# Side-chain recognition between a minibinder and a helix-turn-helix regulator

The target was a helix-turn-helix transcriptional regulator from Cyclobacteriaceae, or possibly one domain of it: MIQTANKKCVKINTEEHSNSAANRINANFLELLESQFPIIDLRNTLKLRSASDFAQKLDIHVNHLNRSVKAINNKPTSVIIRGRILAESKRLLKQTDWNVSEIAYALGFTEVTHFNNFFKKAMNMNPSQFRKSLNENRKHKT

The starting design was a 66-residue minibinder: PEEEWTEEEKILRRAEEDFEDMLQDILDQAAGFGGPPYQYSESFRTLKRALEAQDLDALKEWLENN

Predicted structure:
């Protein structure tokens, strides 16, 4: 009886517990994601950075997280996470004097090349070029 | 449109979406976004084999258990 109920719960938990469970999981995910920002100090690096990180913290299977987030947002979990990290990287490049390596490490990258690749894929320019373009725009406006 | 899909097509599409999400998580870990895949190795291999074989019964079972 109990094992059959557990199997049935596991079998259907993502498909039949649709909107109310998905809404709770999505809300908890977004709250957890946002709780890590803003990054204000180089000693406190970003900790939760992948769908698996969030799933582990929320104590659910990563497939359950991904299905819930996609059902509510119409986007993969990874896209939402990367979008928030990208937004923070742009903020740090604009609002701090931190160098690119410091920003990469503050955002939890162990290798600056990973951060450079991530940023260039998203922005079609590297972080240094982006910061330079912001300075050029400021000069043009003034 | 999705409304016109057979039950078999819906199963395949959902399994493919889960496969893509799991693959993206693995690629993100390799790109420096997180620790090792915590839960994926056997579950991912099972899904991959079922998709390669287009084994709808295995896919249905996988979706029910994952």
């Amino acid at each position: 009886m109990i094992q059959t109920a557990n199997k049935k719960c596991v079998k259907i938990n993502t498909e039949e517990h649709s909107n109310s469970a998905a809404n709770r999981i999505n809300a908890n995910f977004l709250e957890l994601l946002e709780s890590q920002f803003p990054i204000i100090d180089l000693r406190n690096t970003l900790k939760l950075r992948s769908a698996s990180d969030f799933a582990q913290k929320l104590d659910i299977h990563v497939n359950h997280l991904n299905r819930s987030v996609k059902a509510i947002n119409n986007k993969p979990t990874s896209v939402i996470i990367r979008g928030r990290i990208l937004a923070e990287s742009k903020r740090l490049l604009k609002q701090t004097d931190w160098n690119v390596s410091e920003i990469a490490y503050a955002l939890g990258f162990t290798e600056v090349t990973h951060f450079n690749n991530f940023f260039k894929k998203a922005m079609n320019m590297n972080p240094s070029q982006f910061r330079k373009s912001l300075n050029e725009n400021r000069k043009h406006k003034t | 449109p999705e409304e016109e899909w057979t039950e078999e097509e819906k199963i395949l599409r959902r399994a493919e979406e889960d496969f893509e999400d799991m693959l993206q998580d693995i690629l993100d870990q390799a790109a420096g976004f997180g620790g090792p895949p915590y839960q994926y190795s056997e579950s991912f291999r099972t899904l991959k084999r079922a998709l390669e074989a287009q084994d709808l019964d295995a896919l249905k079972e996988w979706l029910e258990n994952n």

All structures and binding effects described here were predicted by computation, and none was measured in a laboratory.

The site combined basic side chains with a hydrophobic patch. From the binder's first helix, Asp18, Asp21 and Asp28 formed salt bridges with target Arg67, Lys70 and Arg82, respectively, while Asp25 hydrogen-bonded to target Ser52. In the following loop, binder Phe33 lay against target Arg82, Ile85, Phe109 and Phe118. Each variant was made from, and compared with, the current lead, which at first was the starting design. All mutations were in the binder.

(1) Glu17→Tyr with Asn65→Tyr was predicted to weaken binding. Binder Glu17 had only grazed target Lys70, and binder Asn65 had no regular partner. The variant could not be placed reliably on the target, so the cause was uncertain, although removing a negative charge near a basic surface may have contributed.

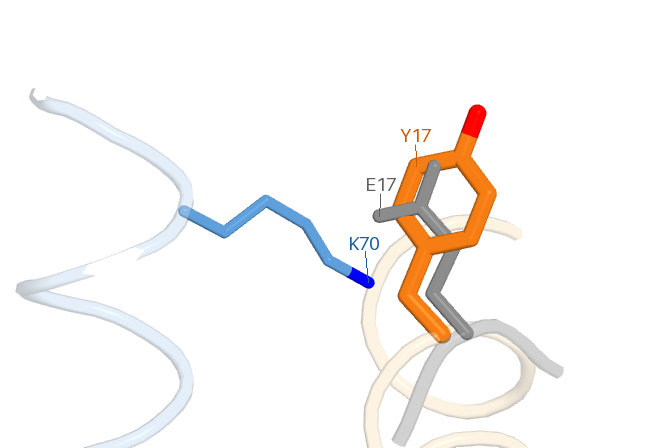
Glu17→Tyr beside target Lys70, with the old side chain in gray, the new one in orange and the target residue in blue. Each close-up shows one of several predicted models, with close polar atoms joined by dashes; the text follows the consensus of the predictions, so the two can differ.

(2) A variant carrying Asp25→His, Tyr40→Arg and Asn66→Asp was predicted to bind worse. All three positions had been engaged: Asp25 with target Ser52, Tyr40 with target Val62, and the backbone of binder Asn66 with target Arg67. The new binding geometry was uncertain, and the loss could not be assigned to any one mutation.

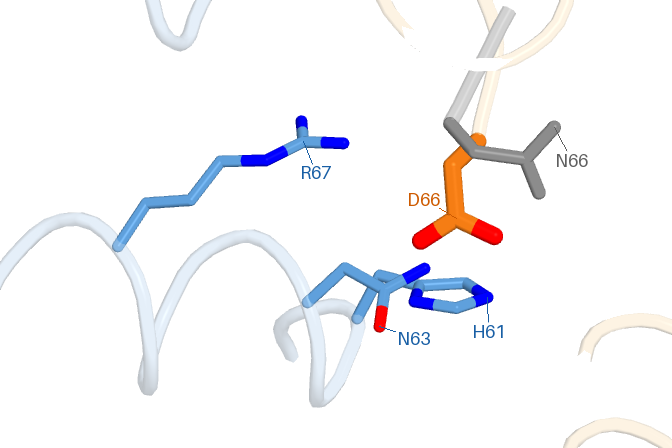
Asn66→Asp near target His61, Asn63 and Arg67, with the variant superimposed on the earlier design's pose.

(3) With Ala31→Gly alone, predicted affinity was lower. The alanine, in the first helix, had made only glancing contact with target Phe109 and His114, and the variant gave no dependable complex. Glycine favors helices much less than alanine does, so it may have loosened the segment leading to binder Phe33.

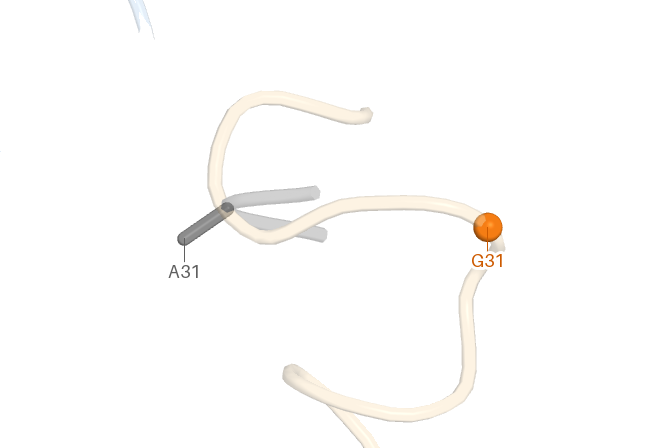
Ala31→Gly, with the variant superimposed on the earlier design's pose and no target residue near enough to draw.

(4) Phe33→Leu with Asn65→Thr left predicted affinity about the same, and the starting design remained the current lead. Binder Phe33 had occupied the hydrophobic patch, whereas Asn65 had made no lasting contact. Leucine may have been a passable nonpolar substitute, but its placement was too uncertain to show this.

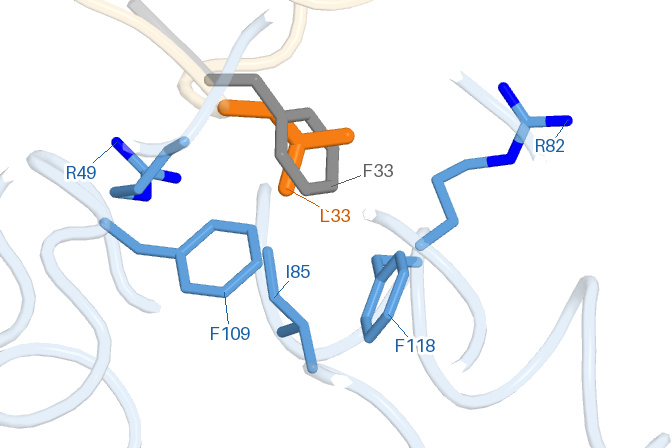
Phe33→Leu among target Arg49, Arg82, Ile85, Phe109 and Phe118.

(5) Asp25→Glu was predicted to bind far better, and this variant became the current lead. Glutamate kept the hydrogen bond to target Ser52, added hydrogen bonds to the backbone of target Ala51 and Ser52, and rested against Ala51. Its extra methylene probably let the carboxylate reach the start of a target helix, where exposed backbone NH groups suit a negative charge. Elsewhere, binder Pro36 gained contact with target Ser52, and binder Tyr40 lost contact with target Val62.

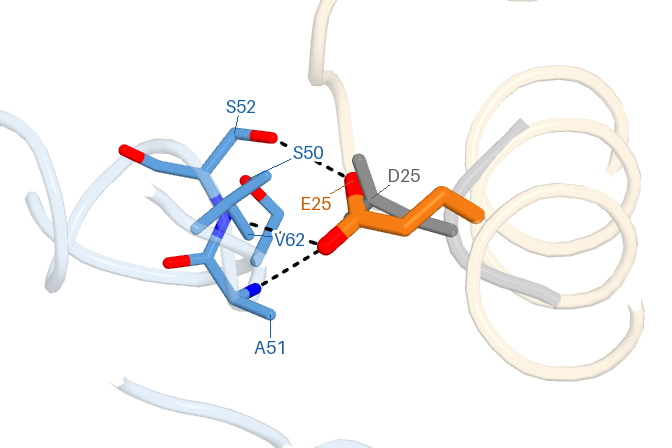
Asp25→Glu beside target Ser50, Ala51, Ser52 and Val62.

(6) Ser43→Arg made no appreciable difference to predicted binding and was not kept. Unlike the serine, which had no stable partner, the arginine hydrogen-bonded from the second helix to target Asn63. The binder also shifted, bringing its Asp18 and Met22 against target Asn63 and its Asn65 backbone into a hydrogen bond with target His61. These gains may have been offset by losses: the backbone hydrogen bonds from binder Phe33 to target Arg49 and from binder Asn66 to target Asn63, and the contact of binder Pro36 with target Ser52.

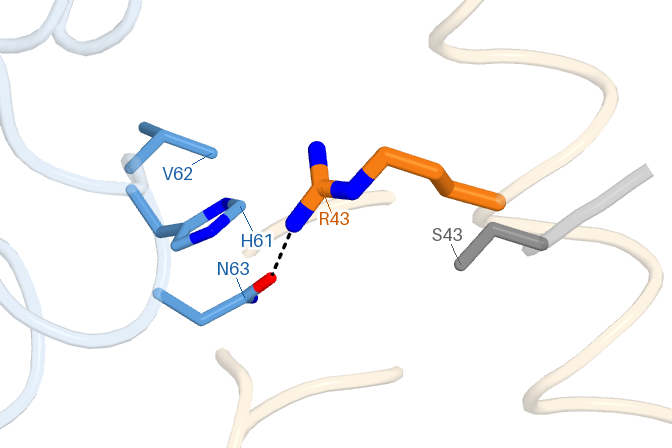
Ser43→Arg near target His61, Val62 and Asn63.

(7) Together, Arg14→Gln and Gln54→Gly were predicted to strengthen binding, and both were carried forward. In the first helix, Arg14 had made no persistent contact, but Gln14 settled against target Arg67. Removing a positive charge beside that arginine plausibly relieved repulsion. Loop position 54 stayed out of contact, though its contribution could not be separated.

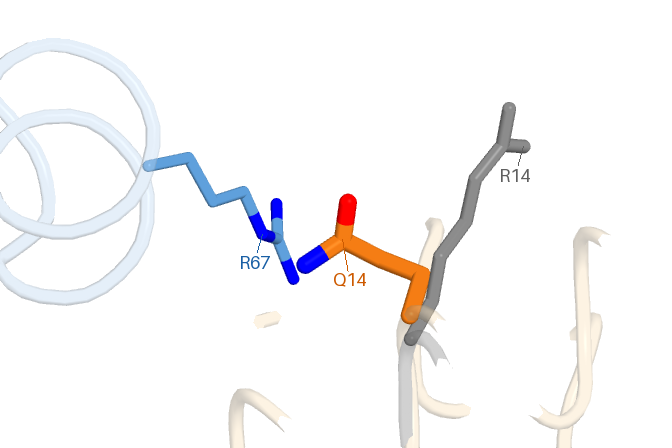
Arg14→Gln beside target Arg67.

(8) Gln14→Trp, Asp18→Tyr and Glu25→Thr made the design far less likely to bind, by the model. Binder Gln14 and Asp18 had both engaged target Arg67, and Glu25 had held the side chain and backbone of target Ser52. No trustworthy arrangement emerged for the variant. Tyrosine lacks the charge for a salt bridge and threonine lacks the reach of glutamate, so several interactions probably failed together.

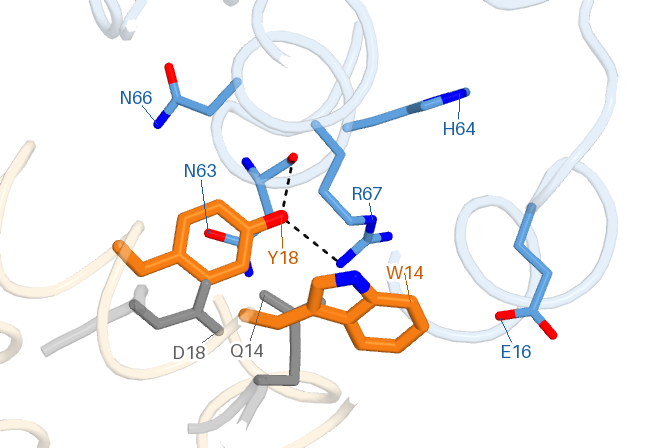
Asp18→Tyr and Gln14→Trp with target Glu16, Asn63, His64, Asn66 and Arg67.

(9) After Trp5→Leu, Glu16→Lys and Tyr38→Glu, predicted affinity was higher, and the variant became the current lead. These positions lay in the binder's opening loop, first helix and second helix, respectively. None touched the target consistently before or after mutation, so the contacts did not explain the gain.

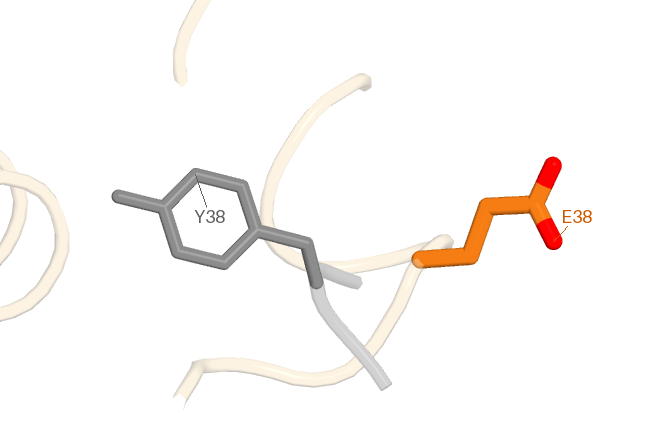
Tyr38→Glu, with the old binder superimposed on the new pose and no target residue near enough to draw.

(10) Gly35→Ile was predicted to weaken binding greatly. The loop glycine had brushed target Ser52, whereas isoleucine lay against target His114 with the binder docked differently. Glycine permits backbone angles that a β-branched residue resists, so the mutation may have reshaped the loop carrying binder Phe33.

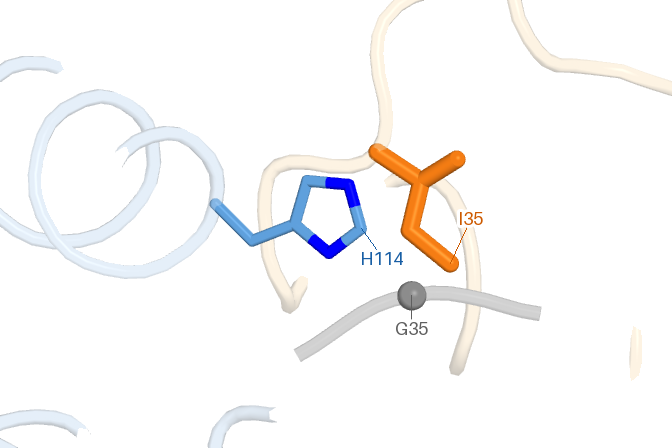
Gly35→Ile beside target His114, with the old binder superimposed on the new pose.

(11) The pairing of Asp21→Phe with Ser43→Arg was predicted to bind far worse. Binder Asp21 had touched target Asn66 and formed a salt bridge with Lys70. Phenylalanine spread across target Asn66, Arg67, Lys70 and Pro76 but could not pair with a charge, while binder Arg43 only skimmed target His61. Since Ser43→Arg had been neutral in an earlier lead, the lost salt bridge was the likelier cause.

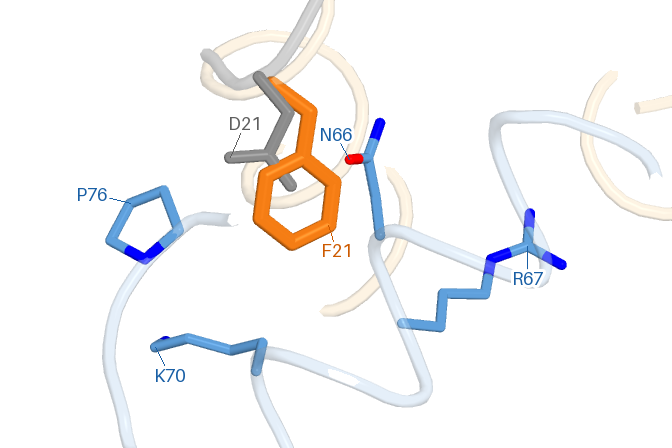
Asp21→Phe among target Asn66, Arg67, Lys70 and Pro76.

(12) Pro37→Ser with Ser43→Arg was predicted to bind better, and both mutations entered the current lead. Binder Arg43 hydrogen-bonded to target Asn63, as in variant 6, while loop position 37 gave up a marginal contact with target Ser52. Binder Glu25 lost its packing against target Ala51, and binder Asn66 its backbone hydrogen bond to target Asn63. Replacing proline may have freed the loop to accommodate the arginine's interaction, but Pro37→Ser was never tried alone.

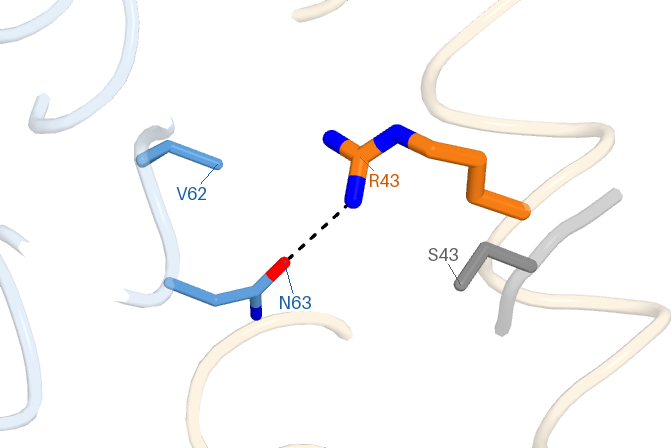
Ser43→Arg beside target Val62 and Asn63.

(13) With Gln14→Asp, Gly34→Gln and Asn66→Tyr, predicted affinity was much lower. Binder Gln14 and the backbone of binder Asn66 had both contacted target Arg67, and Gly34 had lightly touched target Arg49. The variant had no well-defined position on the target. Losing a loop glycine may have mattered, but any of the three mutations could have been responsible.

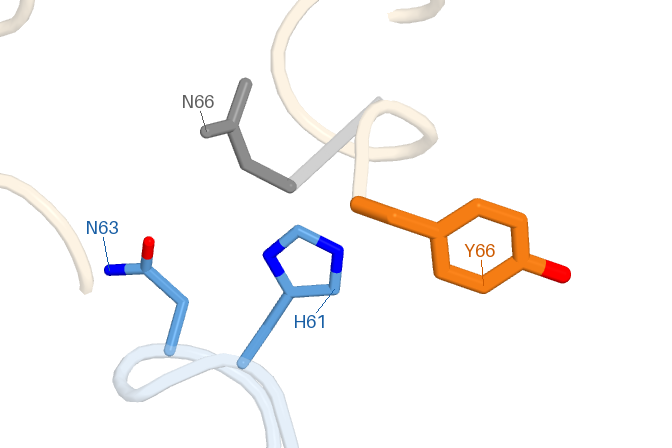
Asn66→Tyr near target His61 and Asn63, with the variant superimposed on the earlier design's pose.

(14) Combining Glu17→Gly, Phe33→Tyr and Arg43→Glu left the design much less likely to bind, by the model. No reliable complex was obtained, and each mutation had a plausible cost. Glycine could have destabilized the first helix near target Lys70, tyrosine brought a hydroxyl to a ring that had faced the hydrophobic patch, and glutamate replaced the arginine that had bonded to target Asn63.

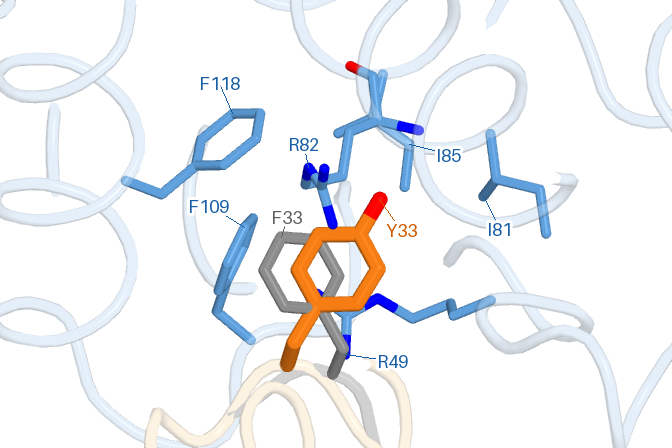
Phe33→Tyr among target Arg49, Ile81, Arg82, Ile85, Phe109 and Phe118.

(15) The Pro36→Val variant was predicted to bind about as well as the current lead and was not adopted. By this stage the loop proline made only faint contact with target Ser52, and valine made none that persisted. The proline ring therefore seemed to contribute little.

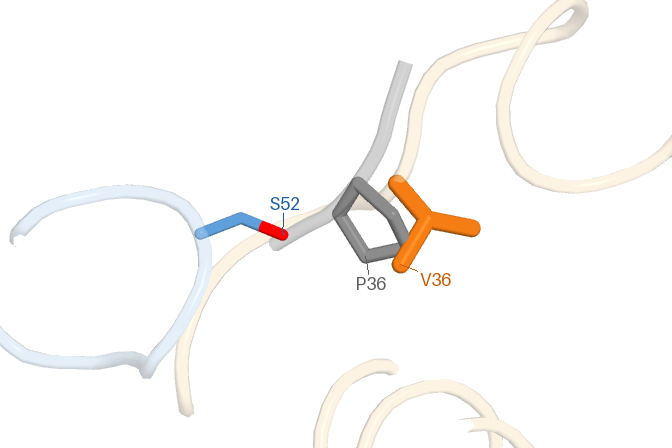
Pro36→Val near target Ser52.

(16) Glu25→Tyr, Asp28→Ala and Phe33→Tyr were together predicted to weaken binding severely. They removed the carboxylates that had engaged target Ser52 and Arg82, and altered the ring at the hydrophobic patch. The variant could not be positioned with confidence. It shared Phe33→Tyr with variant 14, which cast suspicion on the hydroxyl without isolating its effect.

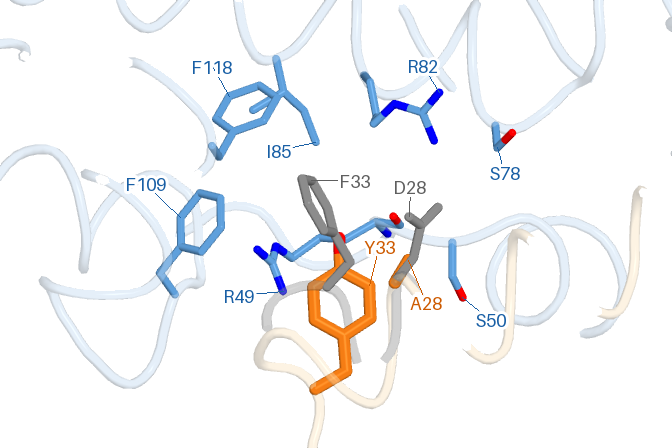
Phe33→Tyr and Asp28→Ala near target Arg49, Arg82, Ile85, Phe109 and Phe118, with the variant superimposed on the earlier design's pose.

(17) For Ala31→Tyr, predicted affinity was far lower. Where alanine had scarcely reached target Phe109 and His114, tyrosine lay against target Asn117, Phe118 and Lys121, and binder Phe33 gained packing against target Arg49. These added contacts did not explain the loss. Taken with variant 3, the result suggested that position 31 suited a small, helix-favoring residue.

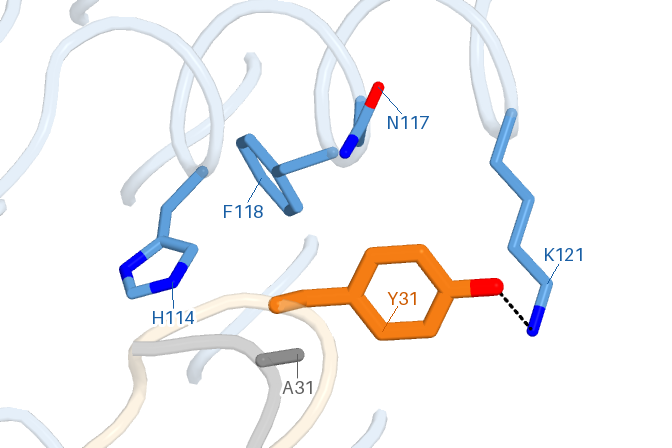
Ala31→Tyr beside target His114, Asn117, Phe118 and Lys121.

(18) The reversion Glu25→Asp was predicted to bind far worse. Glutamate had nestled against target Ser50 and Ser52, hydrogen-bonding to both the side chain and backbone of Ser52. Aspartate made only tenuous contact with target Ala51, Ser52, Val62 and Asn66, and a new contact between binder Asp18 and target Asn63 did not compensate. Because the charge was unchanged, this result and variant 5 both pointed to side-chain length.

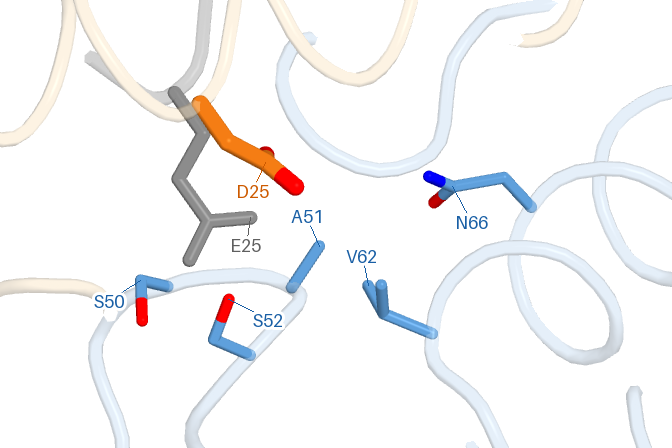
Glu25→Asp with target Ser50, Ala51, Ser52, Val62 and Asn66.

The best design overall was variant 12, which had a confidently modelled interface and was predicted to bind far better than the starting design. It carried Trp5→Leu, Arg14→Gln, Glu16→Lys, Asp25→Glu, Pro37→Ser, Tyr38→Glu, Ser43→Arg and Gln54→Gly.

Its sequence was: PEEELTEEEKILRQAKEDFEDMLQEILDQAAGFGGPSEQYSERFRTLKRALEAGDLDALKEWLENN

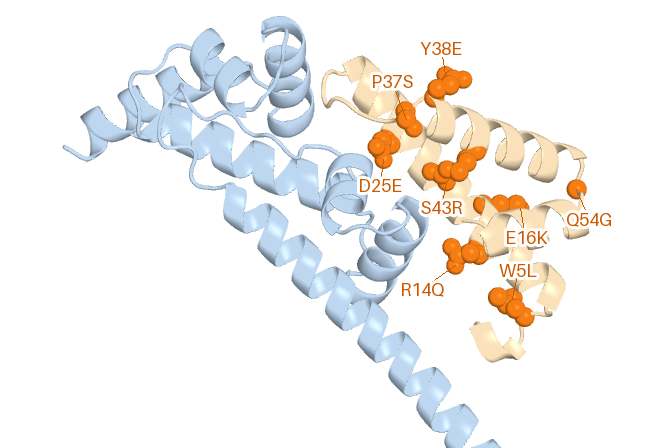
The whole final complex, with the target in pale blue, the binder in pale orange and the side chains that differ from the start as orange spheres.

Against this target, the predictions favored an acidic helical face with side chains of suitable reach. The clearest preference was for glutamate at binder position 25, long enough to bond to both the backbone and side chain of target Ser52. Binder Asp18, Asp21 and Asp28 paired with target Arg67, Lys70 and Arg82, and variants lacking any of them had much lower predicted affinity, although each also carried other mutations. A neutral glutamine at binder position 14 appeared to suit the neighborhood of target Arg67.

Beyond that helix, the favored design set binder Phe33 in the hydrophobic patch, where leucine was possibly tolerated, and bonded the backbone of Gly32 and Phe33 to target Arg49. Alanine at binder position 31 and glycine at 35 were preferred, perhaps for keeping this loop in shape. On the second helix, Tyr40 again lay against target Val62, and Arg43 bonded to target Asn63, though the arginine accompanied a predicted gain only alongside Pro37→Ser.

The predictions argued against shortening binder Glu25, removing the interface carboxylates, placing glycine at position 31, adding bulk at 31 or 35 and, less certainly, placing tyrosine at 33. Larger side chains that touched more of the target were no substitute, in these models, for matched charge and well-placed hydrogen bonds.